Researcher: Which surface of the target does the binder cover?

Modeller: A patch of helices, strands and loops, mixing charged and nonpolar side chains, on a YlxR domain-containing protein from Fundidesulfovibrio. All structures and outcomes here are computed predictions, not laboratory measurements.

Researcher: The target sequence is: MNPRNEPYAGPVRTCMVCRRRFPKHELTRHIWNGDLTPDVAQILPGRGYYRCAGEACTAKFPKRAAAARKGKGEGKRDEA

The starting antibody Fv is: VH: QVQLVQSGAEVKKPGASVKVSCKASGYTIIGHLVHWVRQAPGQGLEYMGWIYAYNGNTNYAQKFQGRVTMTRDTSISTVYMEVRRLRSDDTAVYYCATIERSISVWGQGTLVTVSS VL: DIVMTQSPSSLSASVGDRVTITCRASQNINTHLHWYQHEPGKAPKLLIYAASHLAGGVTSRFSGSGSGTDFTLTISTLQPEDFATYYCLQLKSEPLTFGGGTKVDIK

Modelled complex:
Amino acid sequence: MNPRNEPYAGPVRTCMVCRRRFPKHELTRHIWNGDLTPDVAQILPGRGYYRCAGEACTAKFPKRAAAARKGKGEGKRDEA
Amino acid sequence: QVQLVQSGAEVKKPGASVKVSCKASGYTIIGHLVHWVRQAPGQGLEYMGWIYAYNGNTNYAQKFQGRVTMTRDTSISTVYMEVRRLRSDDTAVYYCATIERSISVWGQGTLVTVSS
Amino acid sequence: DIVMTQSPSSLSASVGDRVTITCRASQNINTHLHWYQHEPGKAPKLLIYAASHLAGGVTSRFSGSGSGTDFTLTISTLQPEDFATYYCLQLKSEPLTFGGGTKVDIK
Repeated sequence: MNPRNEPYAGPVRTCMVCRRRFPKHELTRHIWNGDLTPDVAQILPGRGYYRCAGEACTAKFPKRAAAARKGKGEGKRDEA
Repeated sequence: QVQLVQSGAEVKKPGASVKVSCKASGYTIIGHLVHWVRQAPGQGLEYMGWIYAYNGNTNYAQKFQGRVTMTRDTSISTVYMEVRRLRSDDTAVYYCATIERSISVWGQGTLVTVSS
Repeated sequence: DIVMTQSPSSLSASVGDRVTITCRASQNINTHLHWYQHEPGKAPKLLIYAASHLAGGVTSRFSGSGSGTDFTLTISTLQPEDFATYYCLQLKSEPLTFGGGTKVDIK
């Protein structure tokens, strides 16, 4: 979310781990490439999975990603 | 305190190899890509590639493909970067870094000098 | 590889000056661009991420703008600690690539 005095009108996404919403530019996108891997280039096709910068979320993300893989492999493609 | 701590300076002869370590403290490395960047004397920053600490997958810039190997040991929160068949133009300061959206953690740099 | 062309390659300026540095990408990189400050003997320091967002702890004298192929870093009022080399980094396509750098020297 934006600082207290500026409304943010840009895209938001949900952190896969903590389930909170953030401006997209604050999140690290992950894409399926064997495992969910940080998509620094933001050009890989497929469903994006987002993680916030929080330490606990970063530590937990790989295991949560493995669980999501077992649920269903294909999701809706999103803008990177 | 959040930091990446790199191994010390090295002096090598042409044809040798060098392996630089990069240890994370104060934050988890396992969910991050760790990037490697170098700077030769009088030159700009040059991107080398990354390793994903969680699974060991790598991506190398074309210039370094075949000569660079990145590995990790998650039990000690450390990644490694090795350059083989060193040439004098590999003399540079080598940095490891976590580069993400707002996250920026850089090692202090490791000077590798290649000289006859 | 995406080529980042940075201008100027060097400049001389006085304390108090407004400084503008540009990067042009060889193809559309949307807003996937960072700006770094680099002093010899130190690690690079992130100033701006995603073209326009100020990094934590960075003075608001720095600002970034642009999208697509043309990007600008502005220092509104140059201070003694700002004499350094500045780099843009594109993060749209692998391999990541830096601009050639802009050295800001004291006049």

Numbering is sequential along each chain. Binder residues carry VH or VL; the others are the target's. What does VH p.Arg101Thr/VL p.Glu94Phe do?

Modeller: VH Arg101 lies against His25, Glu26 and Gln42, while VL Glu94 has no stable partner. The mutant performs like the start in silico, so the start remains our working design. The threonine keeps His25 and hydrogen-bonds to the Leu27 backbone, perhaps offsetting lost packing. The phenylalanine finds no partner.

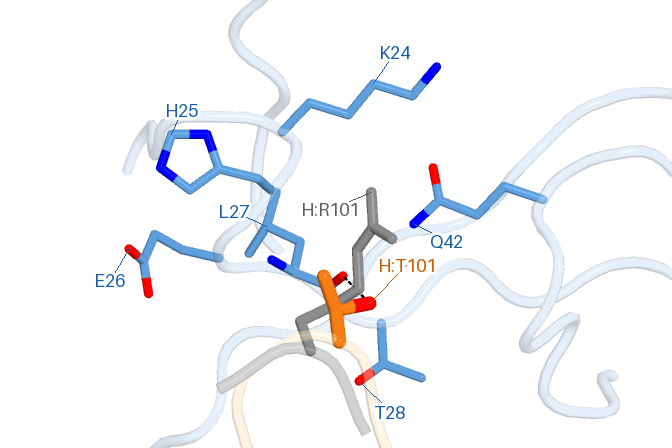
VH p.Arg101Thr near His25, Glu26 and Leu27, with the old side chain gray, the new orange and target residues blue. These views use one predicted model apiece and draw its polar contacts as dashes; the text follows the consensus of the predictions, so the two can differ.

Researcher: And VH p.Gly31Val/p.Tyr52Phe?

Modeller: VH Gly31 grazes Arg51 and Thr58, and VH Tyr52 rests on Pro38. Predicted binding is essentially unchanged. The valine meets Thr58 and Pro62 and bonds to Arg51 through its backbone, while the phenylalanine adds Leu36. These extra contacts bring no evident benefit.

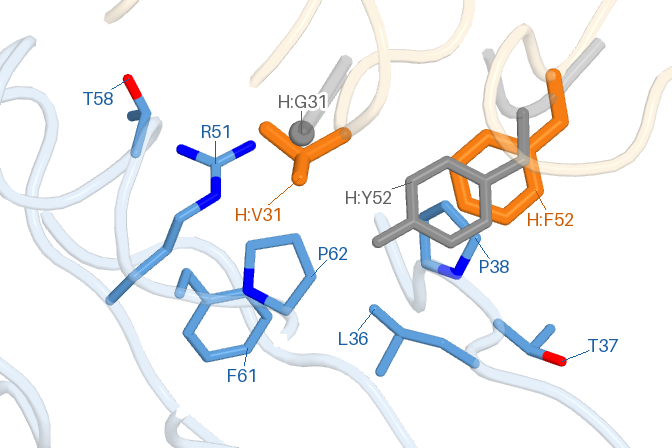
VH p.Gly31Val/p.Tyr52Phe with Leu36, Pro38, Arg51 and Thr58.

Researcher: What about VL p.His53Arg?

Modeller: VL His53, in CDR-L2, sits against His25. The mutant is level with the working design in silico, although arginine adds a hydrogen bond to His25.

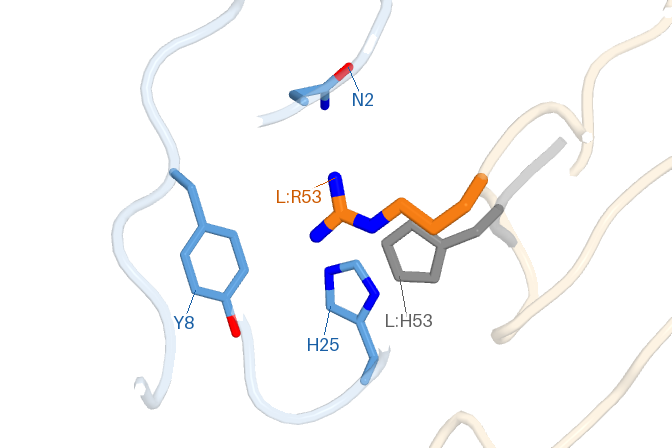
VL p.His53Arg beside His25.

Researcher: And VH p.Arg101Trp?

Modeller: Replacing the CDR-H3 arginine that spans His25, Glu26 and Gln42 leaves expected binding about the same. Tryptophan retains only His25, suggesting the arginine's other contacts are dispensable.

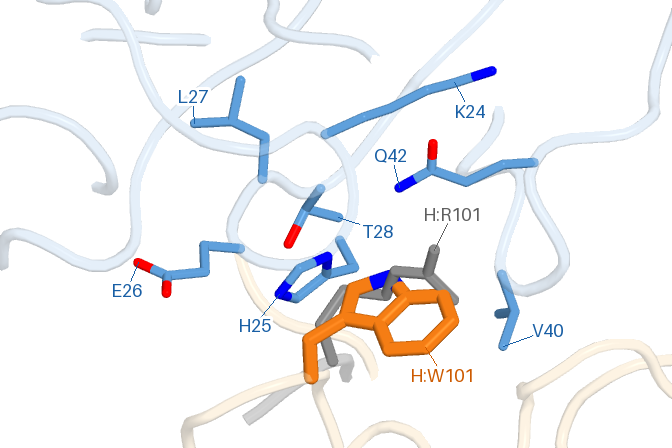
VH p.Arg101Trp near His25, Glu26 and Gln42.

Researcher: How does VH p.Tyr27Trp/p.Gly31Tyr fare?

Modeller: In CDR-H1, VH Tyr27 leans on Glu55, and VH Gly31 skims Arg51 and Thr58. This mutant is expected to be a far weaker binder. No reliable binding arrangement emerges. The added bulk may crowd the loop, but neither substitution can be singled out.

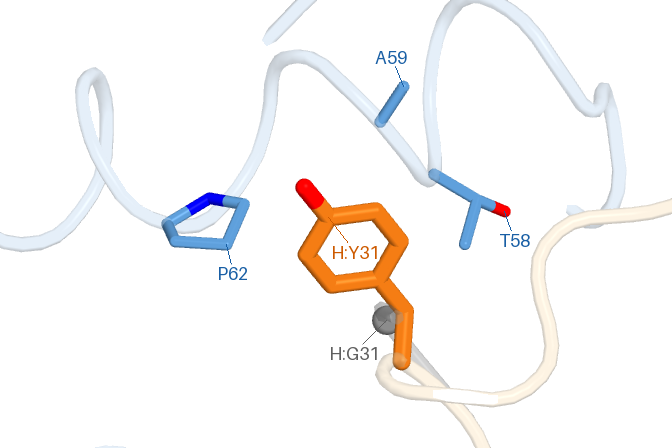
VH p.Gly31Tyr with Thr58, Ala59 and Pro62.

Researcher: What about VH p.Leu33Tyr?

Modeller: VH Leu33 nestles against Pro38. The mutant underperforms heavily in silico and cannot be placed on the target with confidence. A space that suits leucine is probably too tight for tyrosine.

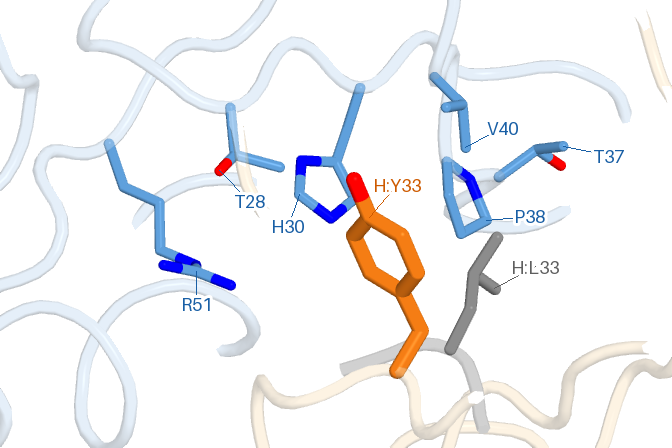
VH p.Leu33Tyr near His30, Pro38 and Val40.

Researcher: And VH p.Leu33Tyr/p.Asn55Gly?

Modeller: Besides the leucine on Pro38, this replaces VH Asn55, which brushes Asp35. Much weaker binding is again predicted, with no dependable pose. The glycine evidently cannot compensate for the tyrosine.

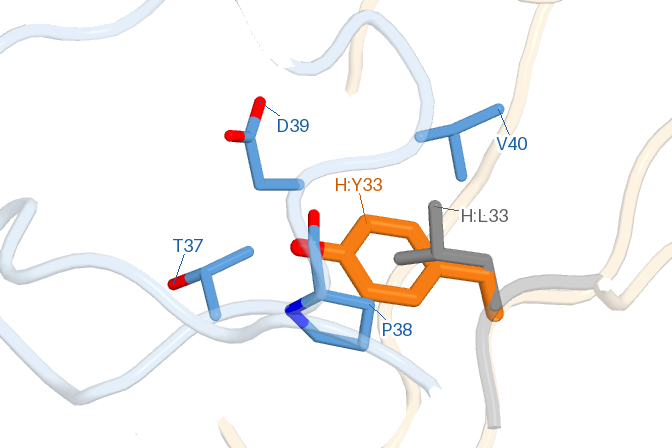
VH p.Leu33Tyr, laid onto the earlier design's pose, near Thr37, Pro38 and Val40.

Researcher: What does VH p.Arg101Pro/VL p.Lys92Arg do?

Modeller: VH Arg101 covers His25, Glu26 and Gln42, and VL Lys92 contacts Ile43. The mutant outperforms in silico and becomes the working design. Proline settles against Glu26 and Leu27, the new arginine only grazes Ala41 and Ile43, and VH His32 gains a hydrogen bond to Glu55. Proline may stiffen CDR-H3 in a suitable shape, though either substitution could be responsible.

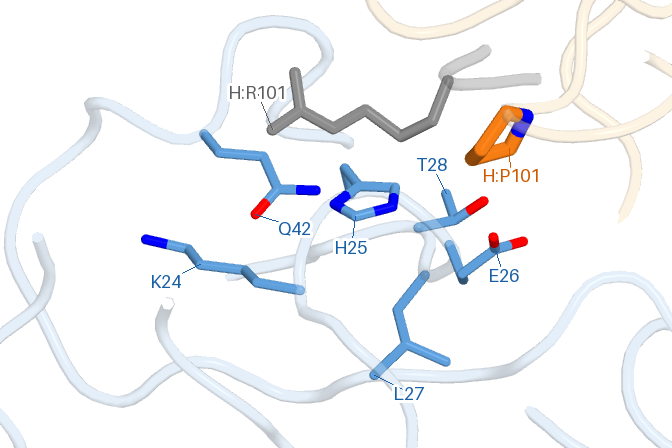
VH p.Arg101Pro beside His25, Glu26 and Leu27.

Researcher: And VH p.Asn55Tyr/p.Pro101Gln?

Modeller: VH Asn55 now hydrogen-bonds to Asp35 and the Leu36 backbone, while VH Pro101 touches Glu26 and Leu27. A much weaker binder is expected. Tyrosine meets Asp35 and Leu36 without those bonds, glutamine lies on His25 and Glu26, and VH Trp50 loses Pro38. Lost bonds, a looser CDR-H3 or both could explain it.

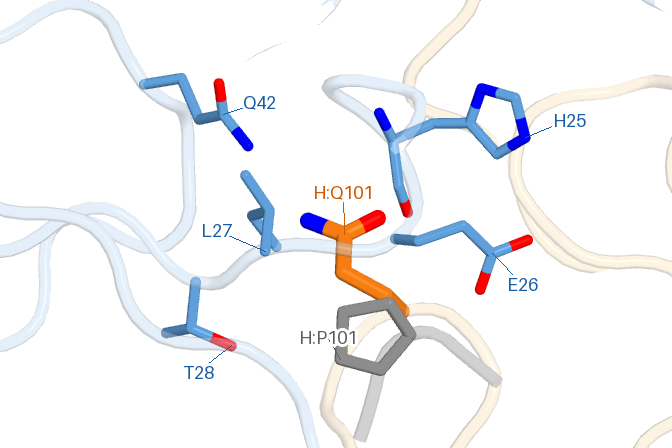
VH p.Pro101Gln with His25, Glu26 and Leu27.

Researcher: What about VH p.Asn55Gly alone?

Modeller: It removes the same asparagine from Asp35 and Leu36, and predicted binding hardly moves. Glycine makes no lasting contact, so those hydrogen bonds appear expendable. The working design keeps asparagine.

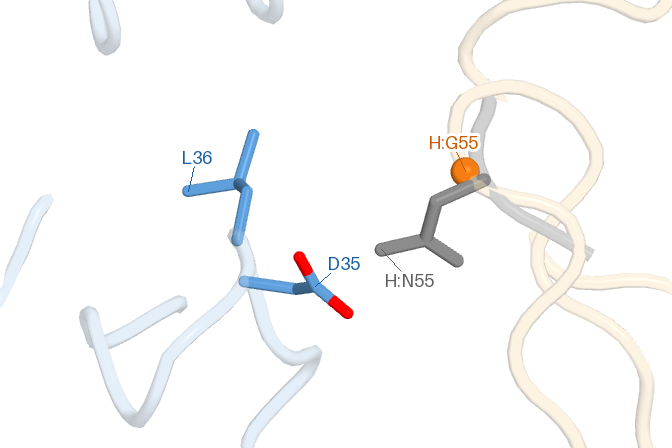
VH p.Asn55Gly beside Asp35 and Leu36.

Researcher: How does VH p.Pro101Tyr/VL p.Glu94Tyr fare?

Modeller: The proline rests on Glu26 and Leu27, and the glutamate just reaches Val40. In silico, the mutant underperforms by a wide margin. VH Tyr101 contacts His25 instead, VL Tyr94 merely skims Val40, and the bond from VH His32 to Glu55 disappears. Both mutants that remove the proline suffer, hinting that it matters, but each carries a second substitution.

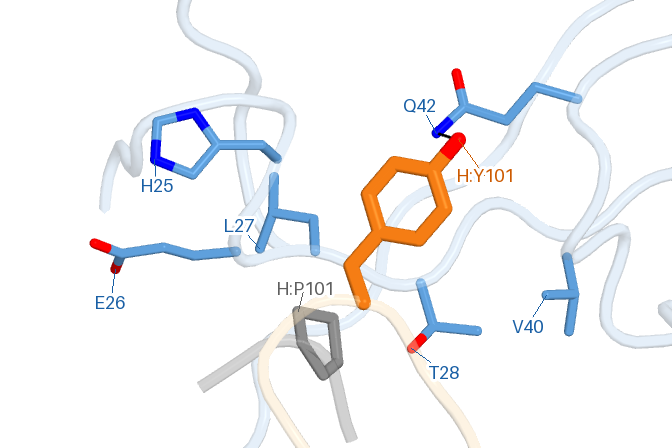
VH p.Pro101Tyr near His25, Glu26 and Leu27.

Researcher: And VH p.His32Tyr/VL p.His53Arg?

Modeller: VH His32 bonds to Glu55 and touches Thr58, while VL His53 now bonds to His25. This mutant is expected to be a stronger binder, and both substitutions carry forward. Tyrosine stays against Thr58 and arginine against His25, yet both hydrogen bonds vanish. The contacts do not explain the gain.

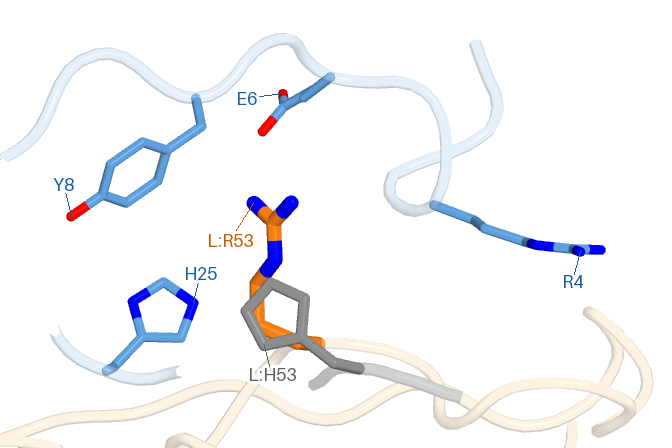
VL p.His53Arg with Arg4, Tyr8 and His25.

Researcher: What does VH p.Asn57Lys/p.Ile103Lys do?

Modeller: VH Asn57 has only glancing contact with Asp35 and Leu36, as does VH Ile103 with Ala53. The mutant outperforms the working design in silico and replaces it. VH Lys57 forms a salt bridge with Asp35 and touches Thr37; VH Lys103 pairs with Glu55 and lies along Ala53. Complementing these acidic residues probably helps, though each lysine's share is unknown.

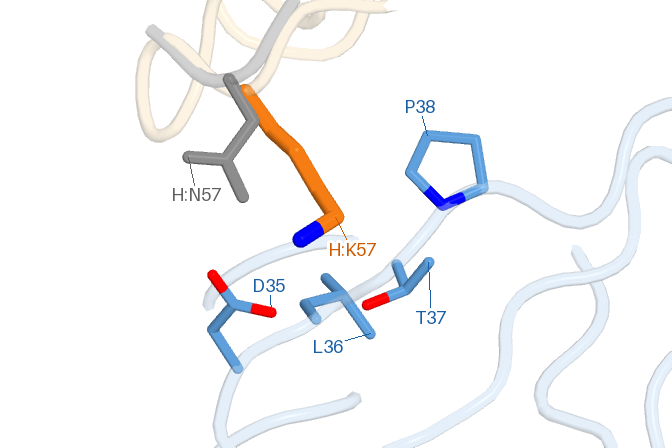
VH p.Asn57Lys beside Asp35 and Thr37.

Researcher: And VH p.Tyr52Thr/p.Asn55Arg?

Modeller: In CDR-H2, VH Tyr52 hydrogen-bonds to His30 and covers Leu36 and Pro38, while VH Asn55 bonds to the Leu36 backbone. Predicted binding is far weaker. Threonine keeps only Pro38, arginine scarcely reaches Asp35, and VH Lys103 loses its salt bridge. Threonine may be too small to cover this patch, though the arginine could also contribute.

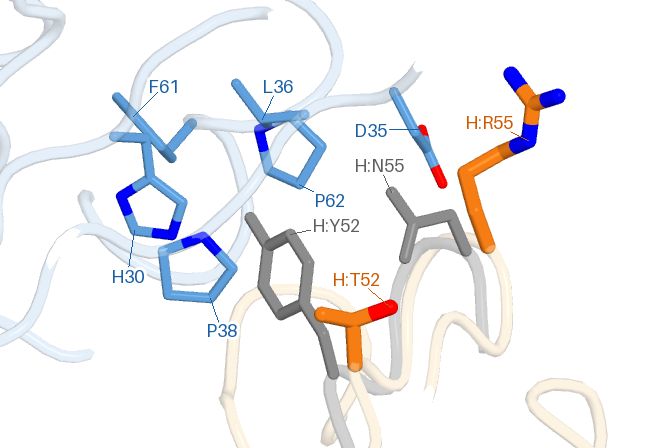
VH p.Tyr52Thr/p.Asn55Arg with His30, Asp35, Leu36 and Pro38.

Researcher: What about VH p.Tyr52Gln/VL p.Tyr49His?

Modeller: VH Tyr52 spans His30, Leu36 and Pro38; the framework residue VL Tyr49 touches His25 and bonds to Glu26. The mutant underperforms in silico. Glutamine keeps Pro38 and bonds to the Leu36 backbone but loses His30, while histidine only brushes Glu26. Reduced aromatic packing at either site is a plausible cause.

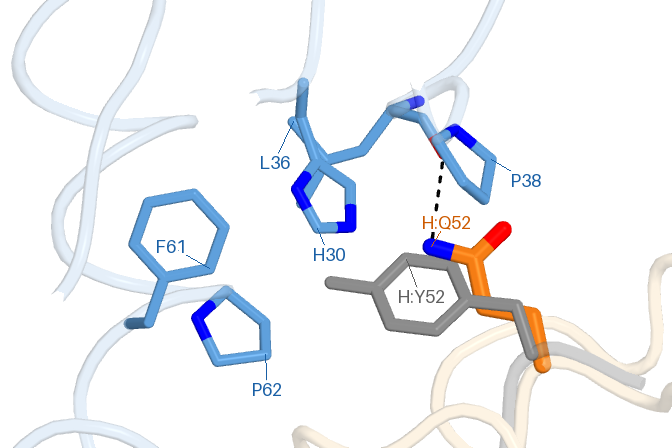
VH p.Tyr52Gln near His30, Leu36 and Pro38.

Researcher: And VL p.Leu91Phe?

Modeller: VL Leu91, in CDR-L3, now only grazes Val40 and Ala41. A stronger binder is expected, and the substitution is kept. Phenylalanine sits against Val40, probably bridging a nonpolar gap with its larger ring. VL His32 also gains a hydrogen bond to the Ala41 backbone, and VL Arg53 one to His25.

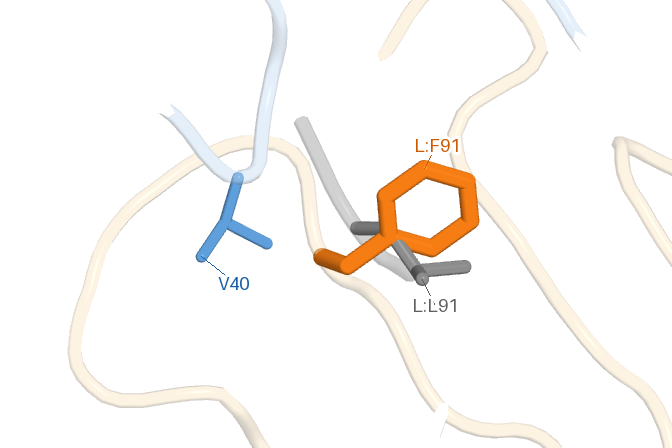
VL p.Leu91Phe beside Val40.

Researcher: Which design is best overall?

Modeller: That mutant, whose sequence is: VH: QVQLVQSGAEVKKPGASVKVSCKASGYTIIGYLVHWVRQAPGQGLEYMGWIYAYNGKTNYAQKFQGRVTMTRDTSISTVYMEVRRLRSDDTAVYYCATIEPSKSVWGQGTLVTVSS VL: DIVMTQSPSSLSASVGDRVTITCRASQNINTHLHWYQHEPGKAPKLLIYAASRLAGGVTSRFSGSGSGTDFTLTISTLQPEDFATYYCLQFRSEPLTFGGGTKVDIK

It carries VH p.His32Tyr/p.Asn57Lys/p.Arg101Pro/p.Ile103Lys and VL p.His53Arg/p.Leu91Phe/p.Lys92Arg. It far outperforms the start in silico, with a confidently predicted interface.

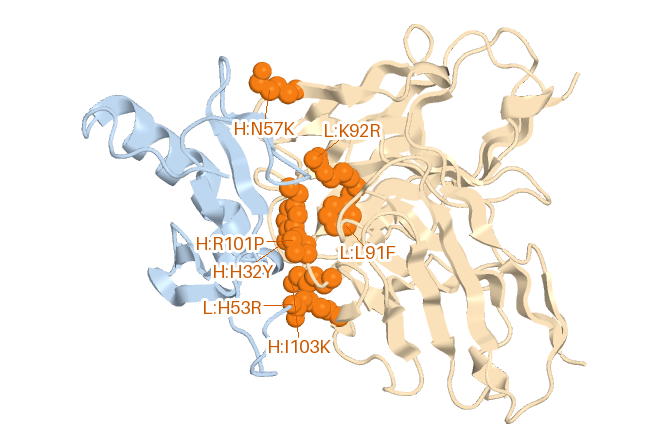
The final complex, with the target pale blue, the binder pale orange and side chains that differ from the start as orange spheres.

Researcher: So what does this target want from a binder?

Modeller: The predictions favor well-fitted nonpolar packing: leucine at VH 33 against Pro38, an aromatic ring at VH 52 over Leu36 and Pro38, and phenylalanine at VL 91 on Val40, the only gain traced to a single substitution.

Around that core they favor complementary charges, with VH Glu100 at Arg51, VH Lys103 at Glu55 and VH Lys57 near Asp35, although that last salt bridge is absent from the final model. VH Pro101 by Glu26, VH Tyr32 on Thr58 and VL Arg53 at His25 each belong to a favored pair of substitutions.

They argue against tyrosine at VH 33 and, less cleanly, against enlarging VH 27 and 31 together, replacing VH Pro101, or putting a smaller polar side chain at VH 52. An extra hydrogen bond alone is a poor guide to predicted binding.